The target, a co-chaperone DjlA N-terminal domain-containing protein from an unclassified member of the Acidobacteriota: MASTRKKNTTRRATSAGRGARPRVLTVDQAIIAVLIGSMMANDHVSAEESERAHHVTWSMRRFRRRSGDTVGRLIGRVRERIVVEGPAAVVQQASKVIPAAMRPSVLAVAADLVLVDGTLQRQERQFLSELARQLKIAPALALQILKIVAIKNAI

The starting design, an 87-residue minibinder: DDDDDDDDDEIFSLLIEYGIISKKSFRYFSKNKKNIRKFIYLNLWGGDEKSIKLILKVLKKVKKKSKSVKEIIKHAKKVLRRVRRRR

Computed backbone of the complex, before any changes:
């Protein structure tokens, strides 16, 4: 007859440990935080810009196969954090979490939302410049990304 | 229109009354009331049917509606139709 019977469930981390709410953004939350920050950098948020944010979000390879409820909860959680801590602080946190391979794509998506007609206002330029710096994107590459997005959005 | 400035306070009060603004968000909006419309658009951007209906209820209670409030109501109705089609 055996030998002790082991219960694998008791070897797992405690519920309190797993249920603790990390203050560090997930990658998905970080991407959404940049998108929200991009919308908030625009002085004239309108129905058109809200629709652009919707289409951009669900056209991204990362989000397009997820349910509306899942993405909606993600947006809601990040929105709540931004209104408590401020958009600049949360975008700064997001820049640290976004993997290096994704950073040029994230800048491009942010630029797409900000460069609505291919032009920049002062606040929008400051937002994109700071984002590129925080993402540690080489200045030449950041300029190329912004230039291409401006060309695309001009028509 | 001079009335556009006046509806920010009414919108803010109604959002508090209906529980859409939480205590966590109060500080942000009390410092930057001009961000109230951005907040409404963010709530519509990932909102479910219940939250969109609640926003519509709030906006329809605004006594004298600015151009921007009328635009948001139109957009919220569009978003609500989109969400209902997925049910």
């Amino acid at each position: 007859m055996a030998s002790t019977r082991k219960k694998n469930t008791t070897r797992r981390a405690t519920s309190a440990g797993r249920g603790a709410r990390p203050r560090v953004l997930t990658v998905d939350q970080a991407i959404i935080a940049v998108l929200i920050g991009s919308m908030m950098a625009n002085d004239h948020v309108s129905a058109e810009e809200s629709e652009r944010a919707h289409h951009v979000t669900w056209s991204m390879r990362r989000f397009r196969r997820r349910s509306g409820d899942t993405v909606g909860r993600l947006i809601g959680r990040v929105r709540e954090r931004i209104v408590v801590e401020g958009p600049a602080a949360v975008v700064q946190q997001a820049s640290k979490v976004i993997p290096a391979a994704m950073r040029p794509s994230v800048l491009a998506v942010a630029a797409d939302l900000v460069l609505v007609d291919g032009t920049l206002q002062r606040q929008e330029r400051q937002f994109l410049s700071e984002l590129a710096r925080q993402l540690k994107i080489a200045p030449a590459l950041a300029l190329q990304i912004l230039k291409i997005v401006a060309i695309k959005n001009a028509i | 229109d001079d009335d556009d400035d006046d509806d920010d306070d009414e919108i803010f009060s109604l959002l508090i009354e209906y529980g859409i603004i939480s205590k966590k968000s109060f500080r942000y909006f009390s410092k930057n009331k001009k961000n109230i419309r951005k907040f409404i658009y963010l709530n519509l951007w990932g909102g479910d049917e219940k939250s969109i209906k609640l926003i519509l209820k709030v906006l329809k209670k605004v006594k004298k509606k600015s151009k921007s409030v009328k635009e948001i109501i139109k957009h919220a109705k569009k978003v609500l139709r989109r969400v209902r089609r997925r049910r």

The site on the target is mostly helical. It includes a nonpolar patch of Ile36, Met39 and Met40, a loop from Asn42 to Ser46, a more polar helix bearing Ala47, Ser50, Glu51 and His54, and another helix bearing Ile75, Arg79 and Val83. The binder meets it with its second helix (Ser25, Tyr28, Phe29), its third (Lys38 to Trp45) and its fifth (His75, Arg82).

All structures and changes in binding described here are predictions, not measurements. Every substitution is in the binder, and each mutant is compared with the template, the best design so far.

The first mutant combines Phe29→Ile, Phe39→Leu and Leu42→Tyr, and is predicted to bind much worse. Both phenylalanines pack against the target's Val83, and neither smaller replacement keeps that contact. Tyr42 stays on the target's nonpolar patch, but the hydrogen bond from the binder backbone here to target Arg79 disappears. Any of these losses could contribute.

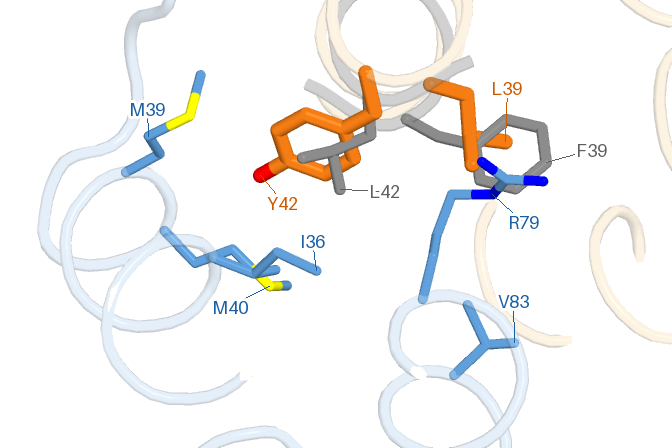
Leu42→Tyr and Phe39→Leu near target Met39, Met40, Arg79 and Val83, with old side chains gray, new ones orange and target residues blue. These views use one predicted model apiece and draw its polar contacts as dashes; a bond that most other predictions lack is treated as absent in the text.

With Arg27→Leu, Tyr28→Trp and Lys78→Asn, predicted binding is reduced. Position 27 has no lasting contact either way, and Trp28 rests on target Met40 and Pro87 just as the tyrosine does. Asn78 gives up a glancing contact with target Glu51. Removing two positive charges may matter, but the contacts offer little explanation.

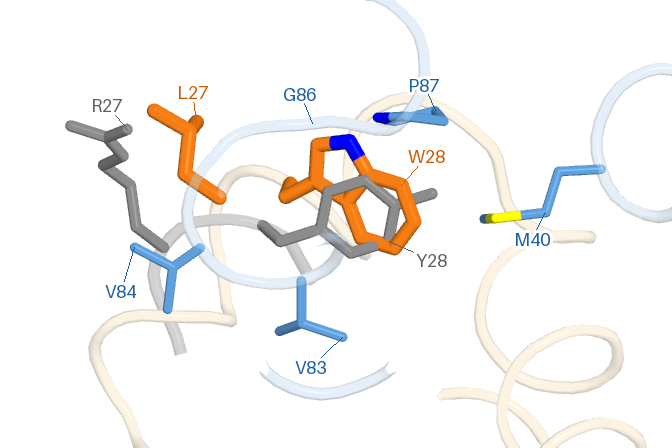
Tyr28→Trp and Arg27→Leu, with target Met40, Val83 and Pro87.

Lys38→Arg, Tyr41→Met and Arg82→Met together score far below the template. Arg38 gains a salt bridge to Asp43 in the target's loop. Met41 covers the same surface as the tyrosine but, having no hydroxyl, drops the hydrogen bond to the backbone of target Ala47. Met82 cannot pair with target Glu51, which the binder's Lys78 takes over. The new salt bridges apparently fail to cover the losses.

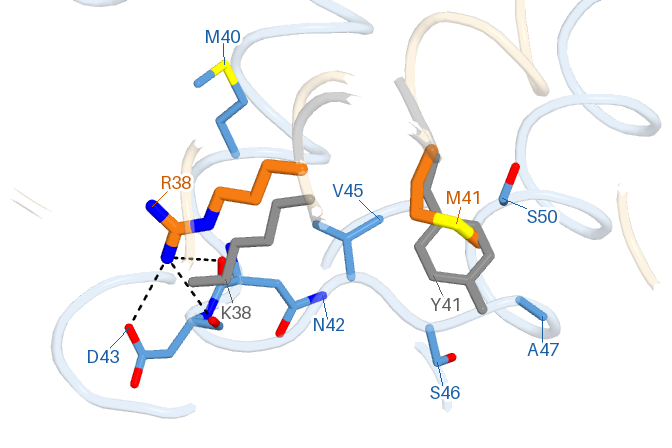
Lys38→Arg and Tyr41→Met by target Asn42, Asp43, Val45 and Ala47, with the old binder laid onto the new pose.

The combination of Lys38→Glu, Glu71→Ile and Arg82→Glu is computed to be strongly unfavorable. Lysine can donate hydrogen bonds to backbone carbonyls and glutamate cannot, so the links to target Met40 and Asn42 vanish. Glu82 loses the salt bridge to target Glu51, while Ile71 only grazes target Ala47. The binder also shifts, plausibly because both charge reversals face acidic parts of the site.

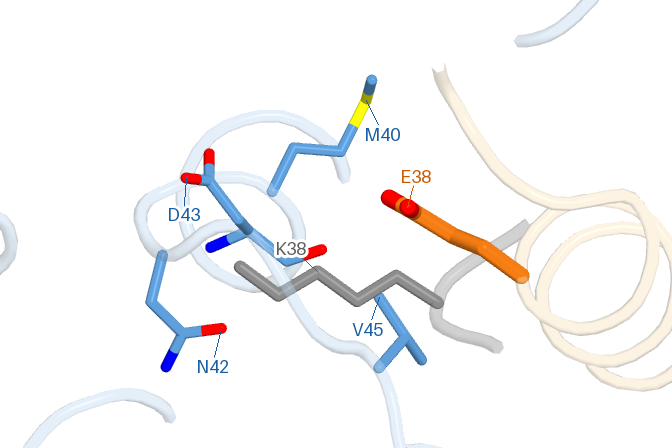
Lys38→Glu beside target Met40, Asn42, Asp43 and Val45.

Gly46→Tyr with His75→Gln is predicted to bind worse. Tyr46 adds a hydrogen bond to target Thr57 and packs on target Ile75. Gln75, however, keeps only target Ala47, losing the histidine's contacts with Ser50 and Glu51. The binder's Tyr41 also loses its hydrogen bond, so the new contacts may come at the expense of established ones.

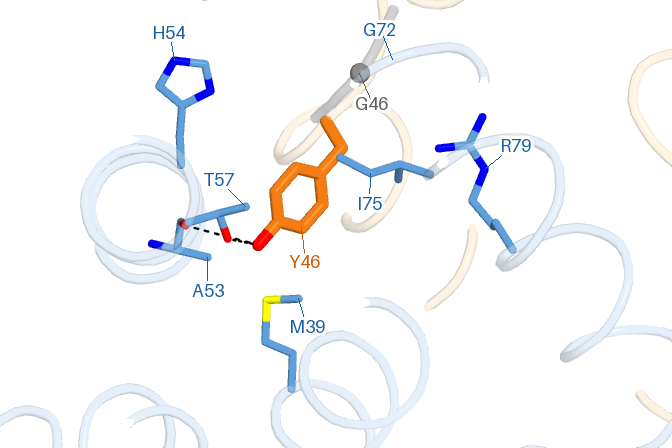
Gly46→Tyr among target His54, Thr57, Gly72 and Ile75.

For Tyr28→Arg, Lys78→Gly and Arg82→Val, predicted binding is sharply reduced. No reliable pose emerges, so there are no new contacts to read. The mutant puts a charge where a ring lay on target Met40 and Pro87, and removes both positive side chains near target Glu51. Glycine may also weaken the binder's helix.

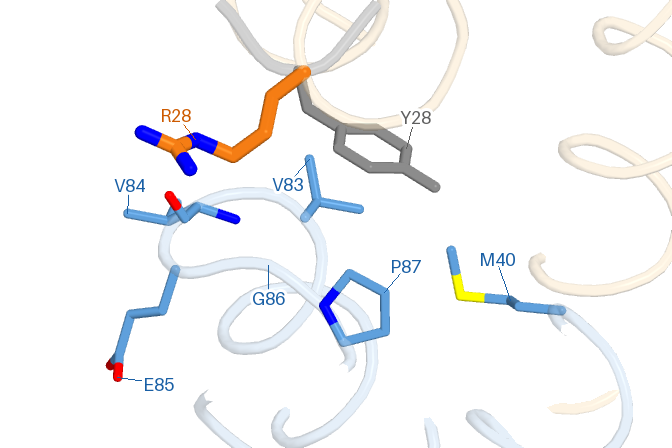
Tyr28→Arg with target Met40, Val83, Glu85 and Pro87.

Phe39→Glu, Lys78→Gly and Val79→Ile score below the template. Glu39 forms a salt bridge with target Arg79 but leaves target Val83. Ile79 reaches target His54, Gly78 touches nothing, and the binder's Asp48 ends up close to the like-charged target Asp69. An exposed salt bridge may be a poor trade for aromatic packing, though the other changes could share the blame.

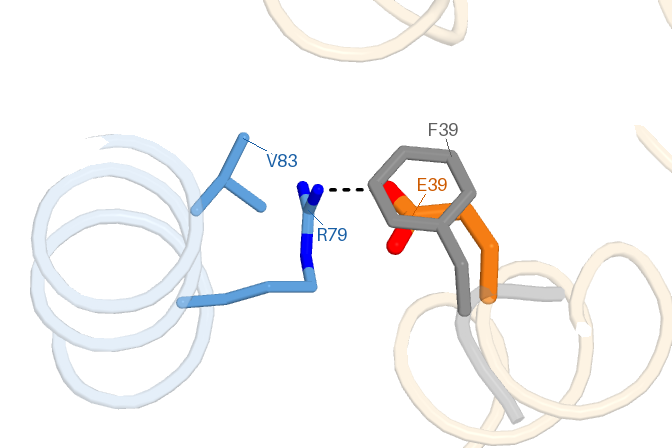
Phe39→Glu next to target Arg79 and Val83.

Pairing Glu71→Gln with Arg82→His gives a mutant predicted to bind far worse. Position 71 stays clear of the target, which points toward position 82. Histidine hydrogen-bonds to target His54 but, being shorter and mostly neutral, makes no salt bridge to target Glu51. The binder's Lys78 steps in again, without rescuing the design.

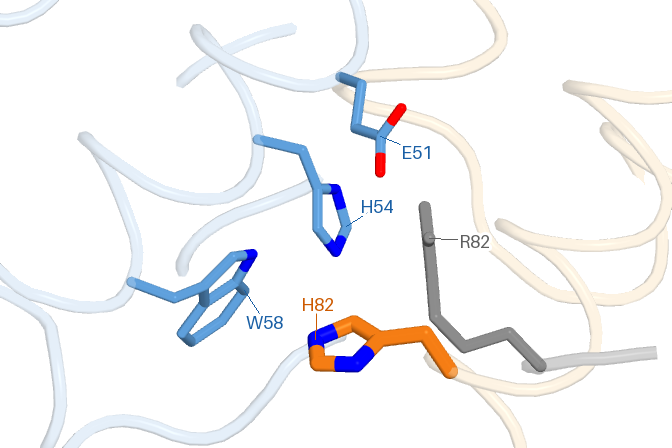
Arg82→His with target Glu51, His54 and Trp58.

Tyr28→Phe plus Arg82→Lys is computed to be unfavorable. Phe28 keeps target Met40 and trades Pro87 for Val83. Lys82 preserves the charge, yet only brushes target Glu51 and leaves His54. This suggests that arginine's reach and flat guanidinium group matter as well as its charge.

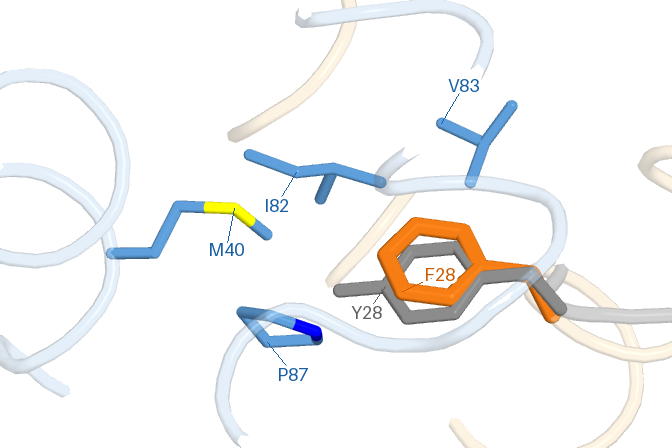
Tyr28→Phe near target Met40, Ile82, Val83 and Pro87.

Tyr41→Leu and Leu42→Tyr, which swap two neighbors, greatly reduce predicted binding. The mutant has no dependable pose. Composition is unchanged, so placement seems to count: in the template, tyrosine offers a hydrogen bond to the backbone of target Ala47 while leucine sits on the nonpolar patch.

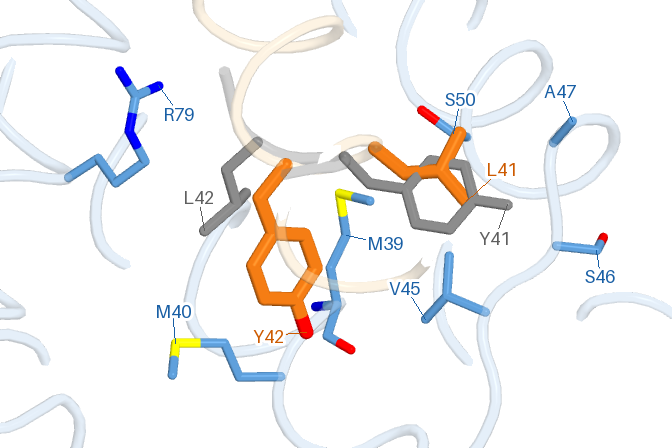
Tyr41→Leu and Leu42→Tyr with target Met39, Met40, Val45, Ala47 and Arg79.

With Glu71→Asp and Arg82→Gln, the design scores below the template. Asp71 makes no steady contact. Gln82 behaves like the earlier histidine, hydrogen-bonding to target His54 and leaving target Glu51 to the binder's Lys78. A neutral polar group appears to do only part of arginine's job.

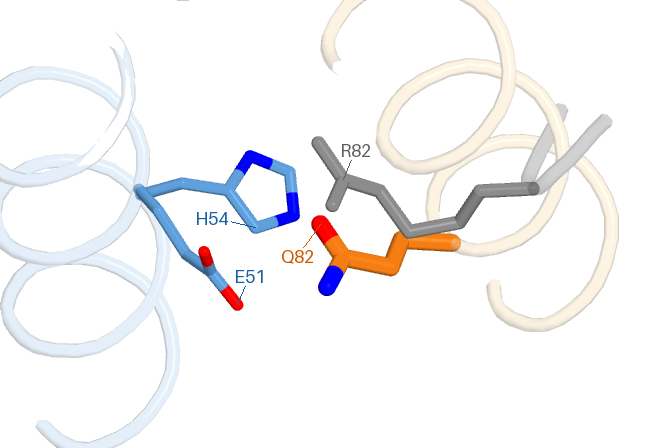
Arg82→Gln beside target Glu51 and His54.

Tyr28→Val, Trp45→Leu and His75→Tyr together are predicted to bind better. Tyr75 keeps the histidine's packing and exchanges its hydrogen bond to target Ser50 for bonds to both the side chain and backbone of Glu51. The binder's Lys78 now pairs with that glutamate too, with Arg82 still present.

The other two side chains shrink. Leu45 retains target Ala53, His54 and Ile75 but releases Leu35, Ile36 and Met39, while Val28 lightly touches target Val83 through Gly86. Tighter bonding around target Glu51 is a plausible source of the gain, but no substitution is tested alone. All three carry forward into the new template.

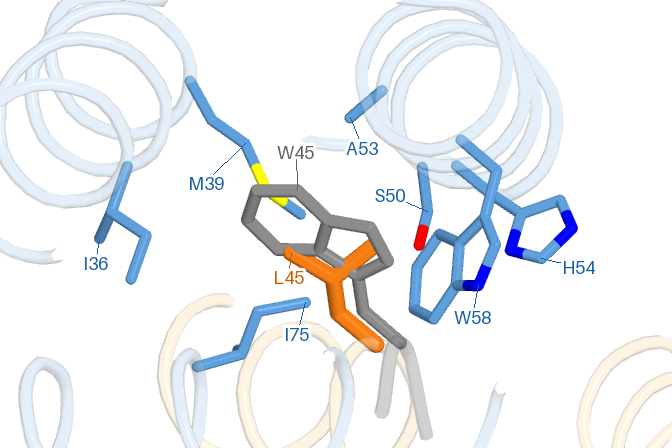
Trp45→Leu among target Ile36, Met39, Ala53, His54 and Ile75.

On this template, Ser25→Phe with Leu42→Tyr is computed to be highly unfavorable. Phe25 packs on target Val83, but the binder's Phe29 loses its hold there. Tyr42 hydrogen-bonds to the backbone of target Arg79 while leaving Met39 and Met40. All three mutants carrying Tyr42 have fallen far behind, which suggests the ring fits poorly, though it always comes with other changes.

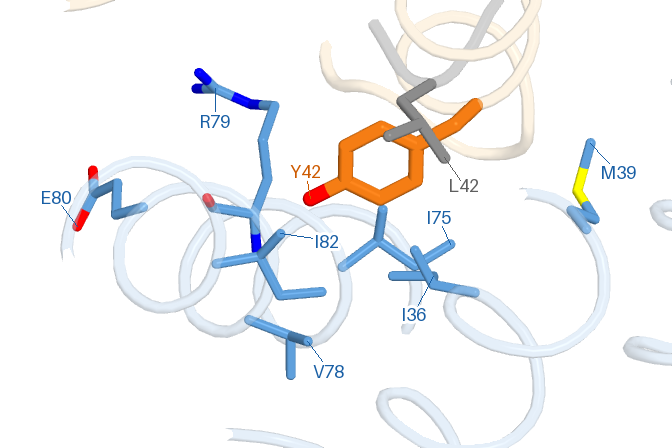
Leu42→Tyr with target Ile36, Met39, Ile75 and Arg79.

Tyr41→Ala and Tyr75→Ile score far below the template, and the model finds no trustworthy pose. In the template, both tyrosines pack on target Ala47 and Ser50, and each supplies hydrogen bonding. Smaller nonpolar side chains probably leave this stretch without an anchor.

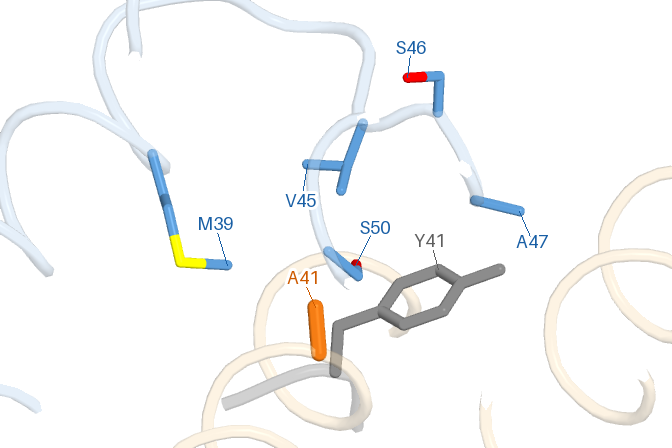
Tyr41→Ala by target Val45, Ser46, Ala47 and Ser50.

With Lys24→Arg and Lys34→Arg, predicted binding is improved. Neither position touches the target consistently before or after, and the charge is unchanged, so the contacts do not explain the gain. Both arginines are kept.

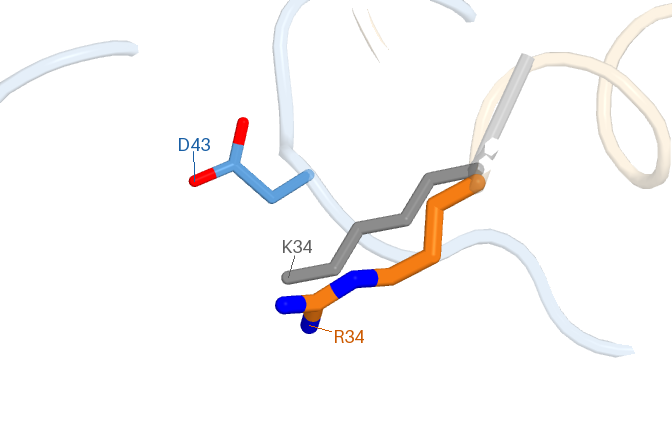
Lys34→Arg with target Asp43.

That mutant is the best design overall. It carries Lys24→Arg, Tyr28→Val, Lys34→Arg, Trp45→Leu and His75→Tyr, has a confidently modelled interface, and is predicted to bind far better than the starting design.

Its sequence: DDDDDDDDDEIFSLLIEYGIISKRSFRVFSKNKRNIRKFIYLNLLGGDEKSIKLILKVLKKVKKKSKSVKEIIKYAKKVLRRVRRRR

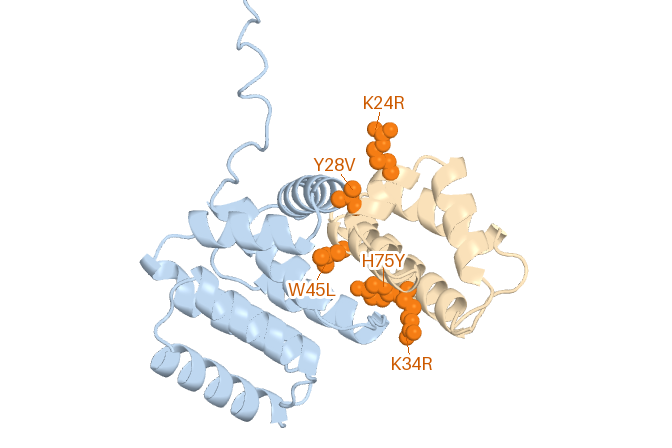
The final complex, with the target pale blue, the binder pale orange and side chains that differ from the start as orange spheres.

The predictions favor a binder that joins nonpolar packing to well-placed hydrogen bond donors, though each position's role is inferred from combined substitutions. On the nonpolar side, they favor leucine at binder position 42 against target Ile36, Met39 and Met40, and phenylalanines at 29 and 39 against target Val83. Positions 28 and 45 need not be aromatic, since valine and leucine serve in the best design.

On the polar side, they favor Lys38 bonding to the backbone of target Met40 and Asn42, Tyr41 bonding to the backbone of target Ala47, and Tyr75, Lys78 and Arg82 gathered around target Glu51. Arg82 also engages target His54, and every mutant that replaces it is predicted to bind worse. The changes they argue against are tyrosine at 42, acids at 38 or 82, nonaromatic residues at 41 or 75, and new contacts bought by giving up these anchors.